An exposed β-strand edge asks a binder to replace water at its backbone hydrogen-bonding groups while accommodating the side chains around them. On this target, a zinc finger CHCC-type domain-containing protein, those side chains are a mixture of aromatic, aliphatic, polar and acidic groups. Nothing here was assayed: all structures and effects on binding are model predictions.

Target sequence: MADKAVPHFHNDIGASAIDVGSREFMCIGALPPFDHPHVFLDMGADHEIICQYCSTLYRHRPSLKAGQADPPSCVWDDHARTAAE

Starting nanobody sequence: EVQLVESGGGVVQPGGSLRLSCAASGFTISEYNLYWYRQAAGIERELIAYINSSGAKAYVDSVKGRFTISRDNSENTMYLQMNSLRAEDTGLYYCARSDDPSYYPNPFTAENLHWGQGTLVTVSS

This is the structural model for those sequences.
Amino acid sequence: MADKAVPHFHNDIGASAIDVGSREFMCIGALPPFDHPHVFLDMGADHEIICQYCSTLYRHRPSLKAGQADPPSCVWDDHARTAAE
Amino acid sequence: EVQLVESGGGVVQPGGSLRLSCAASGFTISEYNLYWYRQAAGIERELIAYINSSGAKAYVDSVKGRFTISRDNSENTMYLQMNSLRAEDTGLYYCARSDDPSYYPNPFTAENLHWGQGTLVTVSS
């Protein structure tokens, strides 16, 4: 089934690193329609991971809630996928 | 010498399952980043999953939830469990190892990767 509970993040702004509240998430790269193939990343026991498509460094920050990022603008809310049509 | 040998490919119906194996020799798989790529006819090879030396994992969305990458360090073998196969999964599947344990190669370049020979997966209705 769909993994909608997994947060989605983007790096359209070109940040050198993004702090995230979840160790499991989707990276989309740039914002649609310029996104790369969406990639599920699982840090496992690590506290960081690099997306192989866009080279974004994601670091886990425990003080952030799941679904949050710093910068906060890097959260991608797929608001239209459920309400579209 | 470094060798990677893929096996487990074959012909399956849509909705079926296959388990690919990537048997490694000449190095210890737990020390390297390991990758699965696939290539459909007429298309560039695409990265679909990886597992790093510490066990962190990545999957492209098109296979997330259907494919599972894993390794068995005692057998020096990486696996790709493929479930709920679709026609678009048809292609030649390669395993690969990074040349440098700390290096993360670009998914569109083959440089600094050691490649297997590939195993063919055909999903036909």

Numbering is sequential along each chain and follows no antibody scheme. Initially, the backbones of nanobody Lys57, Tyr59 and Asp61 pair with those of target Asp42, Phe40 and His38, while CDR3 rests against target Gln52 and Tyr53. Each variant makes two swaps in the working design, the best nanobody so far.

The first variant combines S54R and A56G in CDR2, where Ser54 hydrogen-bonds to target Asp46 and Ala56 lies against target Met43. The pair is predicted to improve binding, and both swaps enter the working design. Arg54 forms a salt bridge with Asp46, while Gly56 only grazes the target. Charge pairing, relief of crowding or both may be responsible.

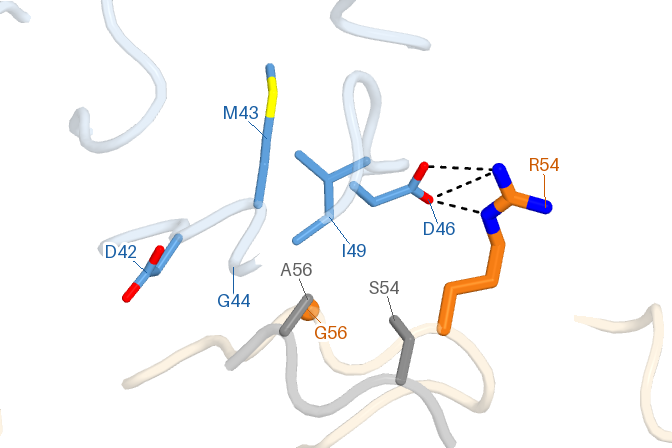
S54R and A56G near target Met43 and Asp46, with old side chains gray, new ones orange and target residues blue. Dashes in these pictures mark polar contacts in a single prediction; only those that persist from model to model count as bonds in the text.

N52L and A58R alter CDR2 residues that lightly touch the target, Asn52 at Ile49 and Ala58 along Val39 to Leu41. Predicted affinity falls sharply, and no reliable pose emerges. Arginine may crowd the paired strands, although leucine could also contribute.

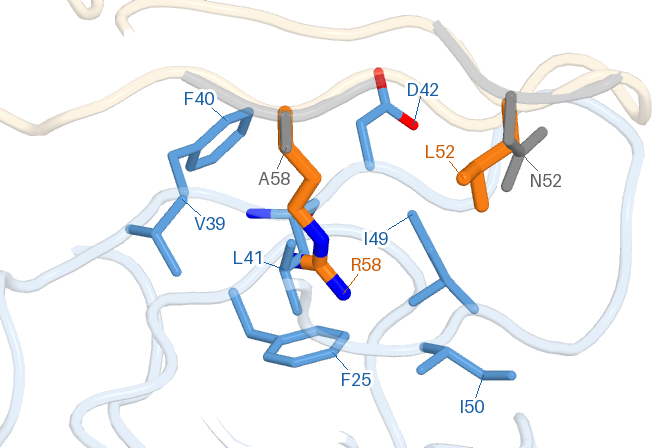
N52L and A58R, overlaid on the earlier pose, near target Val39, Phe40, Leu41 and Ile49.

K57R changes the residue whose backbone pairs with target Asp42, and F108L replaces a CDR3 ring resting on target Tyr53. Predicted binding is essentially unchanged, and neither swap is kept. Arg57 preserves the pairing and Leu108 only brushes Tyr53, suggesting that full aromatic contact is dispensable here.

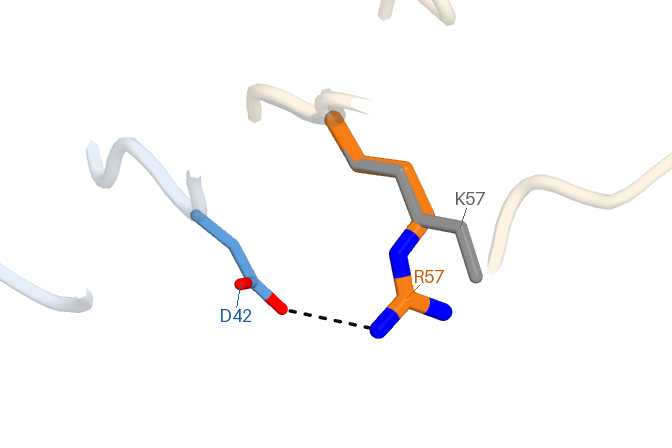
K57R beside target Asp42.

Next, R54Q replaces the arginine bridging to target Asp46, while G56F adds a ring where glycine skims target Asp42 to Gly44 and Ile49. The variant underperforms badly in silico and cannot be placed with confidence. Lost charge and added bulk are both plausible causes.

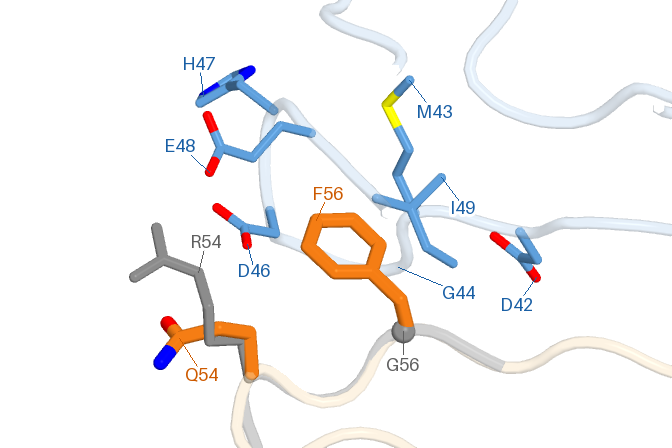
R54Q and G56F, overlaid on the earlier pose, near target Met43, Asp46 and Ile49.

S30D alters a CDR1 serine with no stable target contact, and Y104G removes a CDR3 ring lying on target Ile50 and Gln52. Predicted affinity holds level, so the working design stands. Asp30 stays unengaged and Gly104 scarcely reaches Gln52, but new contacts to that glutamine from nanobody Tyr50 and Pro105 may compensate.

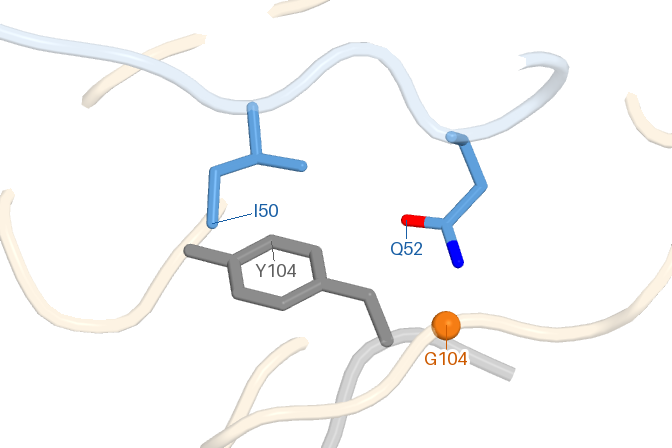
Y104G beside target Ile50 and Gln52.

G56D puts a carboxylate where glycine skirts target Asp42, and P105Y replaces a CDR3 proline whose backbone hydrogen-bonds to target Gln52. Together they are predicted to impair binding severely, leaving the pose uncertain. Aspartate may be crowded or repelled by the acidic surface, and losing proline may reshape CDR3.

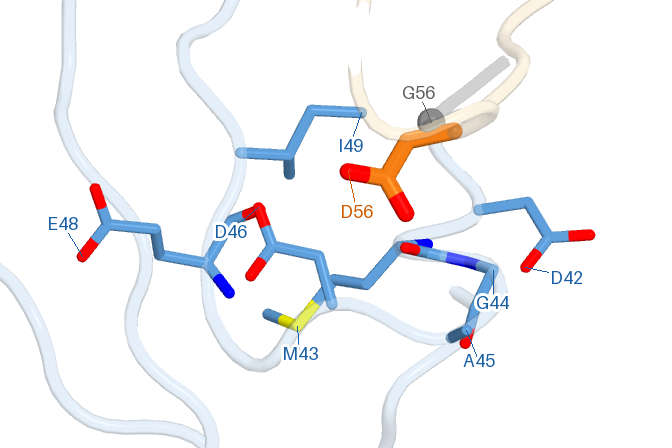
G56D, overlaid on the earlier pose, near target Asp42, Asp46 and Glu48.

In CDR2, Y50L replaces a tyrosine that hydrogen-bonds to the backbone of target Ile50 and leans on target Gln52, while R54N replaces the partner of target Asp46. Computed affinity drops steeply, with no dependable pose. Leucine lacks the hydroxyl and asparagine the charge, so two polar anchors are probably lost at once.

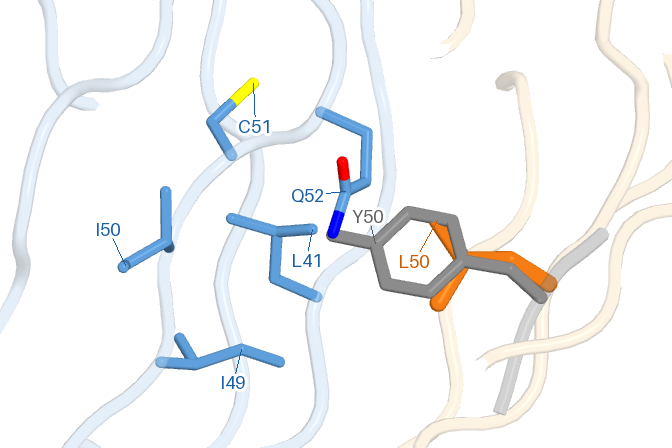
Y50L near target Leu41, Ile50 and Gln52.

N52M and G56F enlarge two CDR2 residues that both lightly contact target Ile49. This variant falls far behind in silico, and its placement is unresolved. Phe56 has now accompanied two large losses, which hints at limited room there.

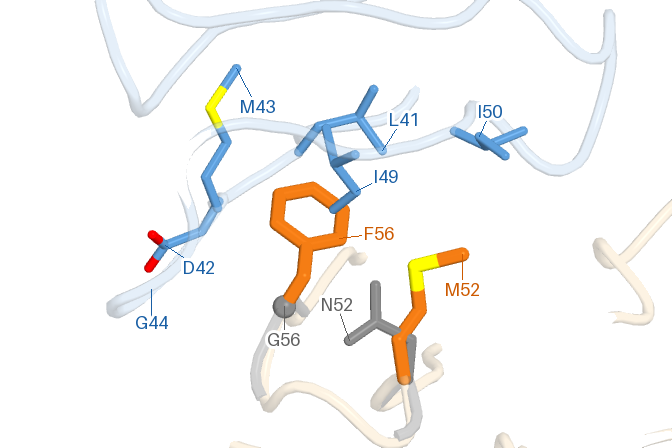
N52M and G56F, overlaid on the earlier pose, near target Met43 and Ile49.

G56R introduces a long cation where glycine grazes target Asp42, and Y104I replaces the ring on target Ile50 and Gln52. Binding is predicted to be greatly impaired, and no credible pose is found. Although arginine complements the nearby acids in charge, it may not fit at position 56.

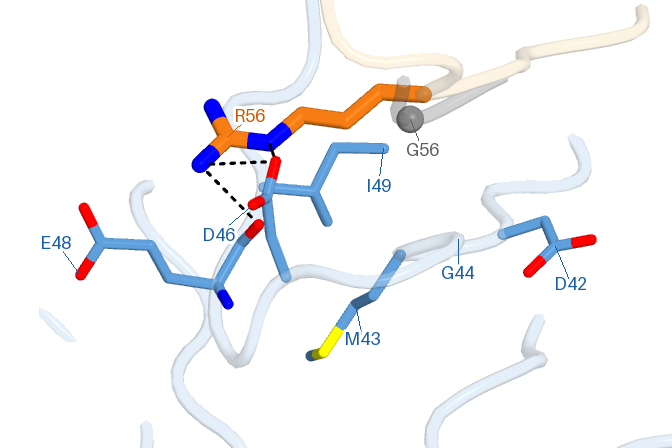
G56R near target Asp42, Asp46 and Glu48.

At the same two sites, G56V and Y104S exchange the glycine near target Met43 and the tyrosine on target Ile50 for compact residues. Predicted affinity again plunges, without a settled pose. Since removing the Tyr104 ring was tolerated earlier, branched Val56 is the likelier cause.

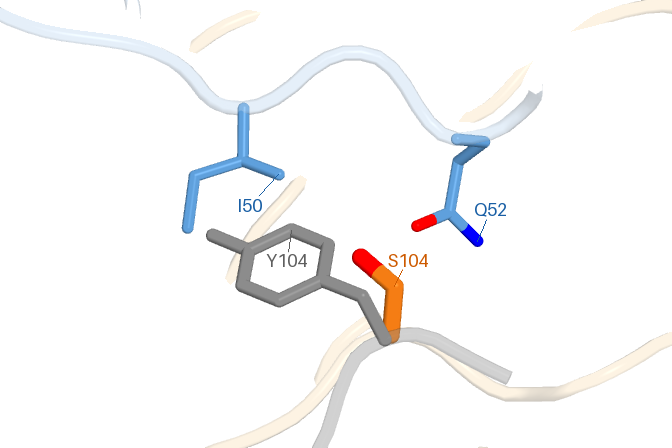
Y104S, overlaid on the earlier pose, beside target Ile50 and Gln52.

R54H alters the salt-bridge partner of target Asp46, and Y59E replaces a CDR2 tyrosine that meets target Phe40 through both backbone and ring. The variant underperforms heavily in silico. His54 still touches Asp46 without a salt bridge, and Glu59 keeps only the backbone bond. The loss probably reflects histidine being mostly neutral, glutamate suiting an aromatic neighbour poorly, or both.

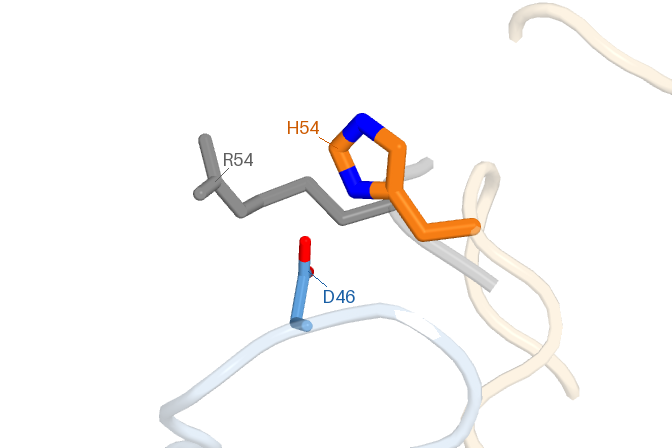
R54H beside target Asp46.

Y50L returns with P105T, changing the residues that hydrogen-bond to target Ile50 and Gln52, respectively. Modelled binding is much weaker, and the pose is unreliable. Each position has featured in an earlier large loss, so either the tyrosine's contacts or the proline's rigidity could matter.

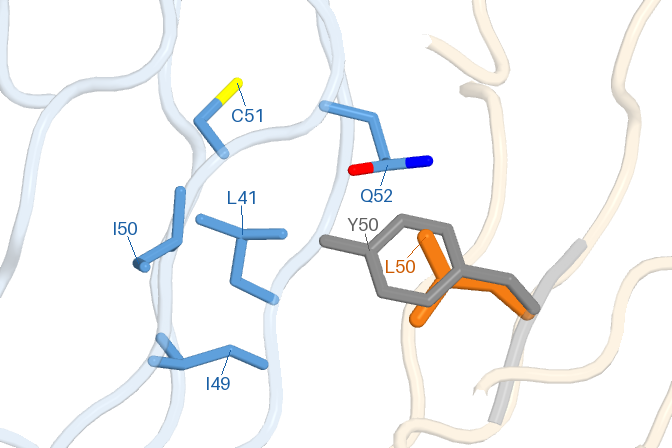
Y50L, overlaid on the earlier pose, near target Ile50 and Gln52.

A58G trims a residue grazing target Val39 to Leu41, while F108L replaces the ring on target Tyr53. The variant ties in silico and is set aside. Gly58 keeps its light contacts, Leu108 disengages, and nanobody Tyr50 gains contacts with target Leu41 and Gln52. Smaller residues appear tolerable at both sites.

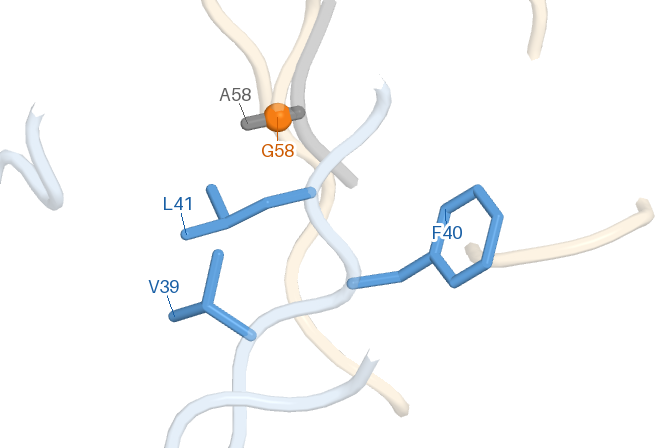
A58G beside target Val39, Phe40 and Leu41.

Y59M and Y104L replace the rings on target Phe40 and on target Ile50 and Gln52. Predicted affinity hardly moves, and neither is adopted. Met59 retains both the backbone bond and the packing, suggesting that a nonpolar chain can substitute for the ring. Leu104 only brushes Gln52, while nanobody Leu47 shifts its packing from target Gln52 to Tyr53.

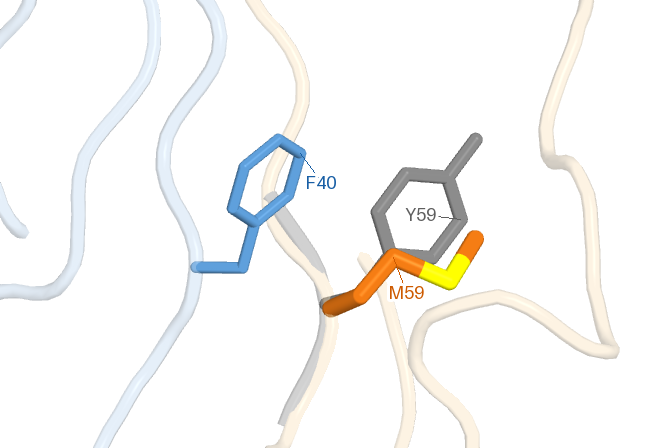
Y59M beside target Phe40.

Y59V and Y104I put β-branched residues at those same contacts with target Phe40, Ile50 and Gln52. Computed binding stays about the same, as does the working design. Both new residues keep the tyrosines' contacts. Tolerance of Ile104 here points to Arg56 as the cause of the earlier G56R and Y104I loss.

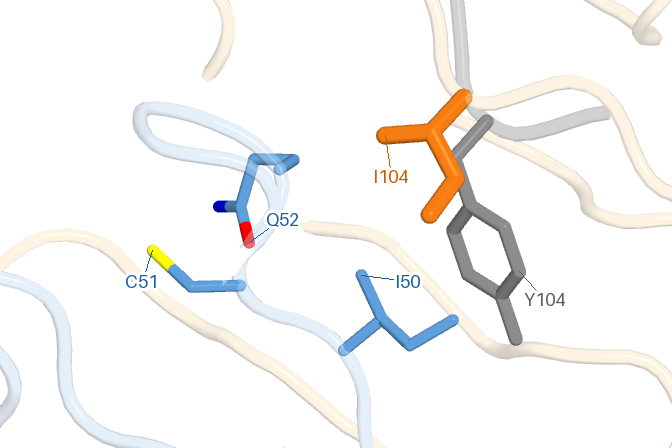
Y104I near target Ile50, Cys51 and Gln52.

R54Y and F108H change the partners of target Asp46 and Tyr53, respectively. They are predicted to impair binding strongly. Tyr54 rests against Asp46 without pairing charges, and His108 makes only glancing contact with Tyr53. Because weak contact at position 108 was tolerated with leucine, the missing salt bridge is the likelier explanation.

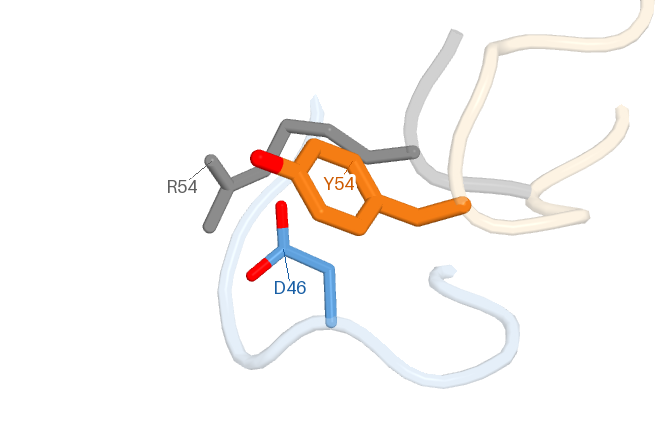
R54Y beside target Asp46.

R54D reverses the charge facing target Asp46, and F108V shrinks the residue on target Tyr53. Predicted affinity falls a long way, and no trustworthy pose remains. Repulsion between Asp54 and target Asp46 and Glu48 is a reasonable inference, though valine's share is unknown.

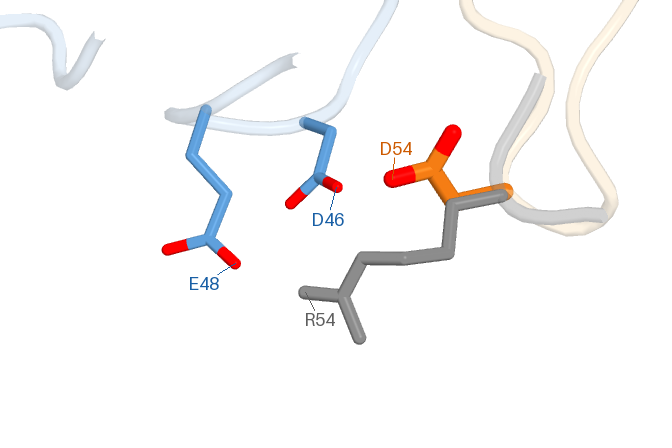
R54D, overlaid on the earlier pose, near target Asp46 and Glu48.

K57A shortens the residue paired with the backbone of target Asp42, and P107W enlarges a CDR3 proline nestled against target Gln52 and Tyr53. The variant underperforms in silico, though less drastically than the preceding one. Both new residues keep these contacts, which therefore do not explain the decline. Lost positive charge or altered loop shape might.

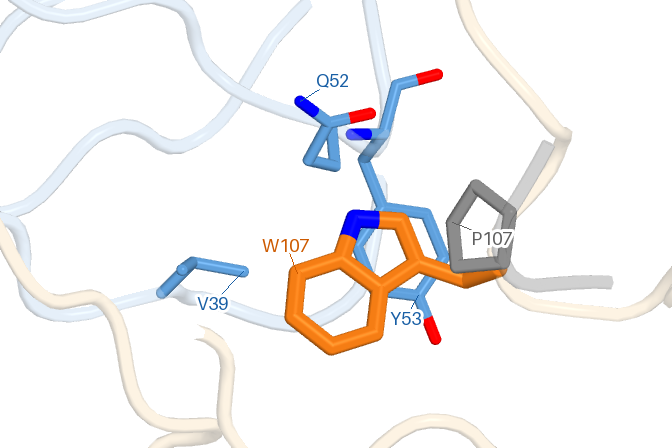
P107W near target Val39, Gln52 and Tyr53.

K57R revisits the backbone partner of target Asp42, alongside N106K at a CDR3 position with no lasting target contact. Predicted affinity rises, and both swaps are kept. Arg57 maintains the pairing and Lys106 remains unengaged. Nanobody Tyr50 gains a hydrogen bond to the backbone of target Gln52, but several neutral variants gain it too, so the contacts offer no clear explanation. Added positive charge may attract the acidic target at longer range.

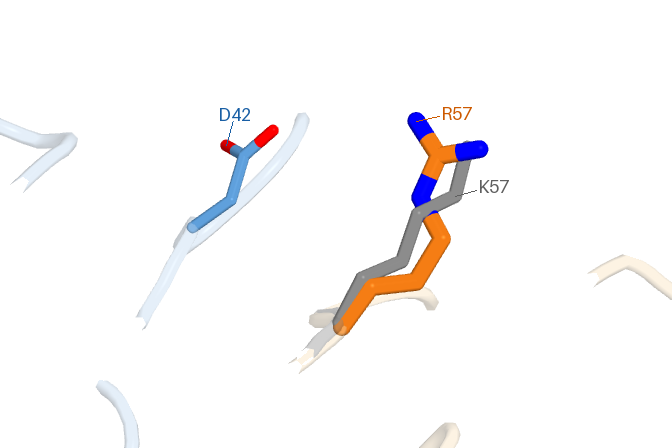
K57R beside target Asp42.

This last variant is the best overall. It carries S54R, A56G, K57R and N106K, far outperforms the starting nanobody in silico, and has a confidently predicted interface.

Final nanobody sequence: EVQLVESGGGVVQPGGSLRLSCAASGFTISEYNLYWYRQAAGIERELIAYINSRGGRAYVDSVKGRFTISRDNSENTMYLQMNSLRAEDTGLYYCARSDDPSYYPKPFTAENLHWGQGTLVTVSS

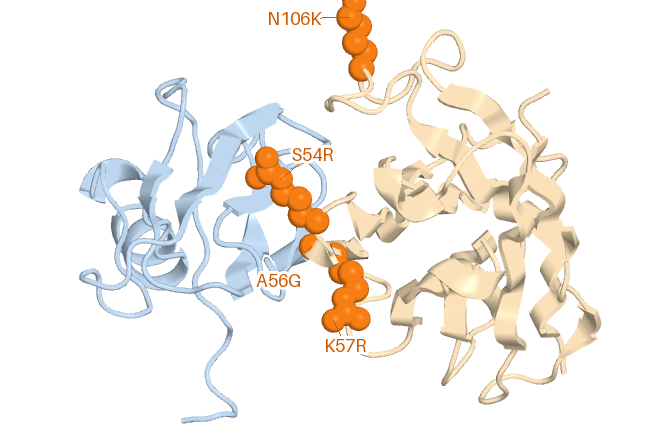
The final complex, with the target pale blue, the nanobody pale orange and side chains that differ from the start as orange spheres.

The predictions favor a binder that pairs its backbone at positions 57, 59 and 61 with target Asp42, Phe40 and His38. Beside this strand they favor Arg54, which bridges to target Asp46 and Glu48 in the final model, and glycine at 56. They also favor retaining Tyr50, which hydrogen-bonds to the backbone of target Ile50 and Gln52, and the prolines at 105 and 107. Nanobody Tyr35, Leu47 and Val60 help cover target Gln52 and Tyr53, but their preferences are untested.

There is more latitude at 59, which accepts tyrosine, methionine or valine, and at 104 and 108, where rings appear optional. Positive residues at 57 and 106 suit the best model. The predictions disfavor removing the charge at 54, enlarging 52, 56 or 58, and placing an acid at 59. Because all swaps come in pairs, these single-position preferences remain inferences.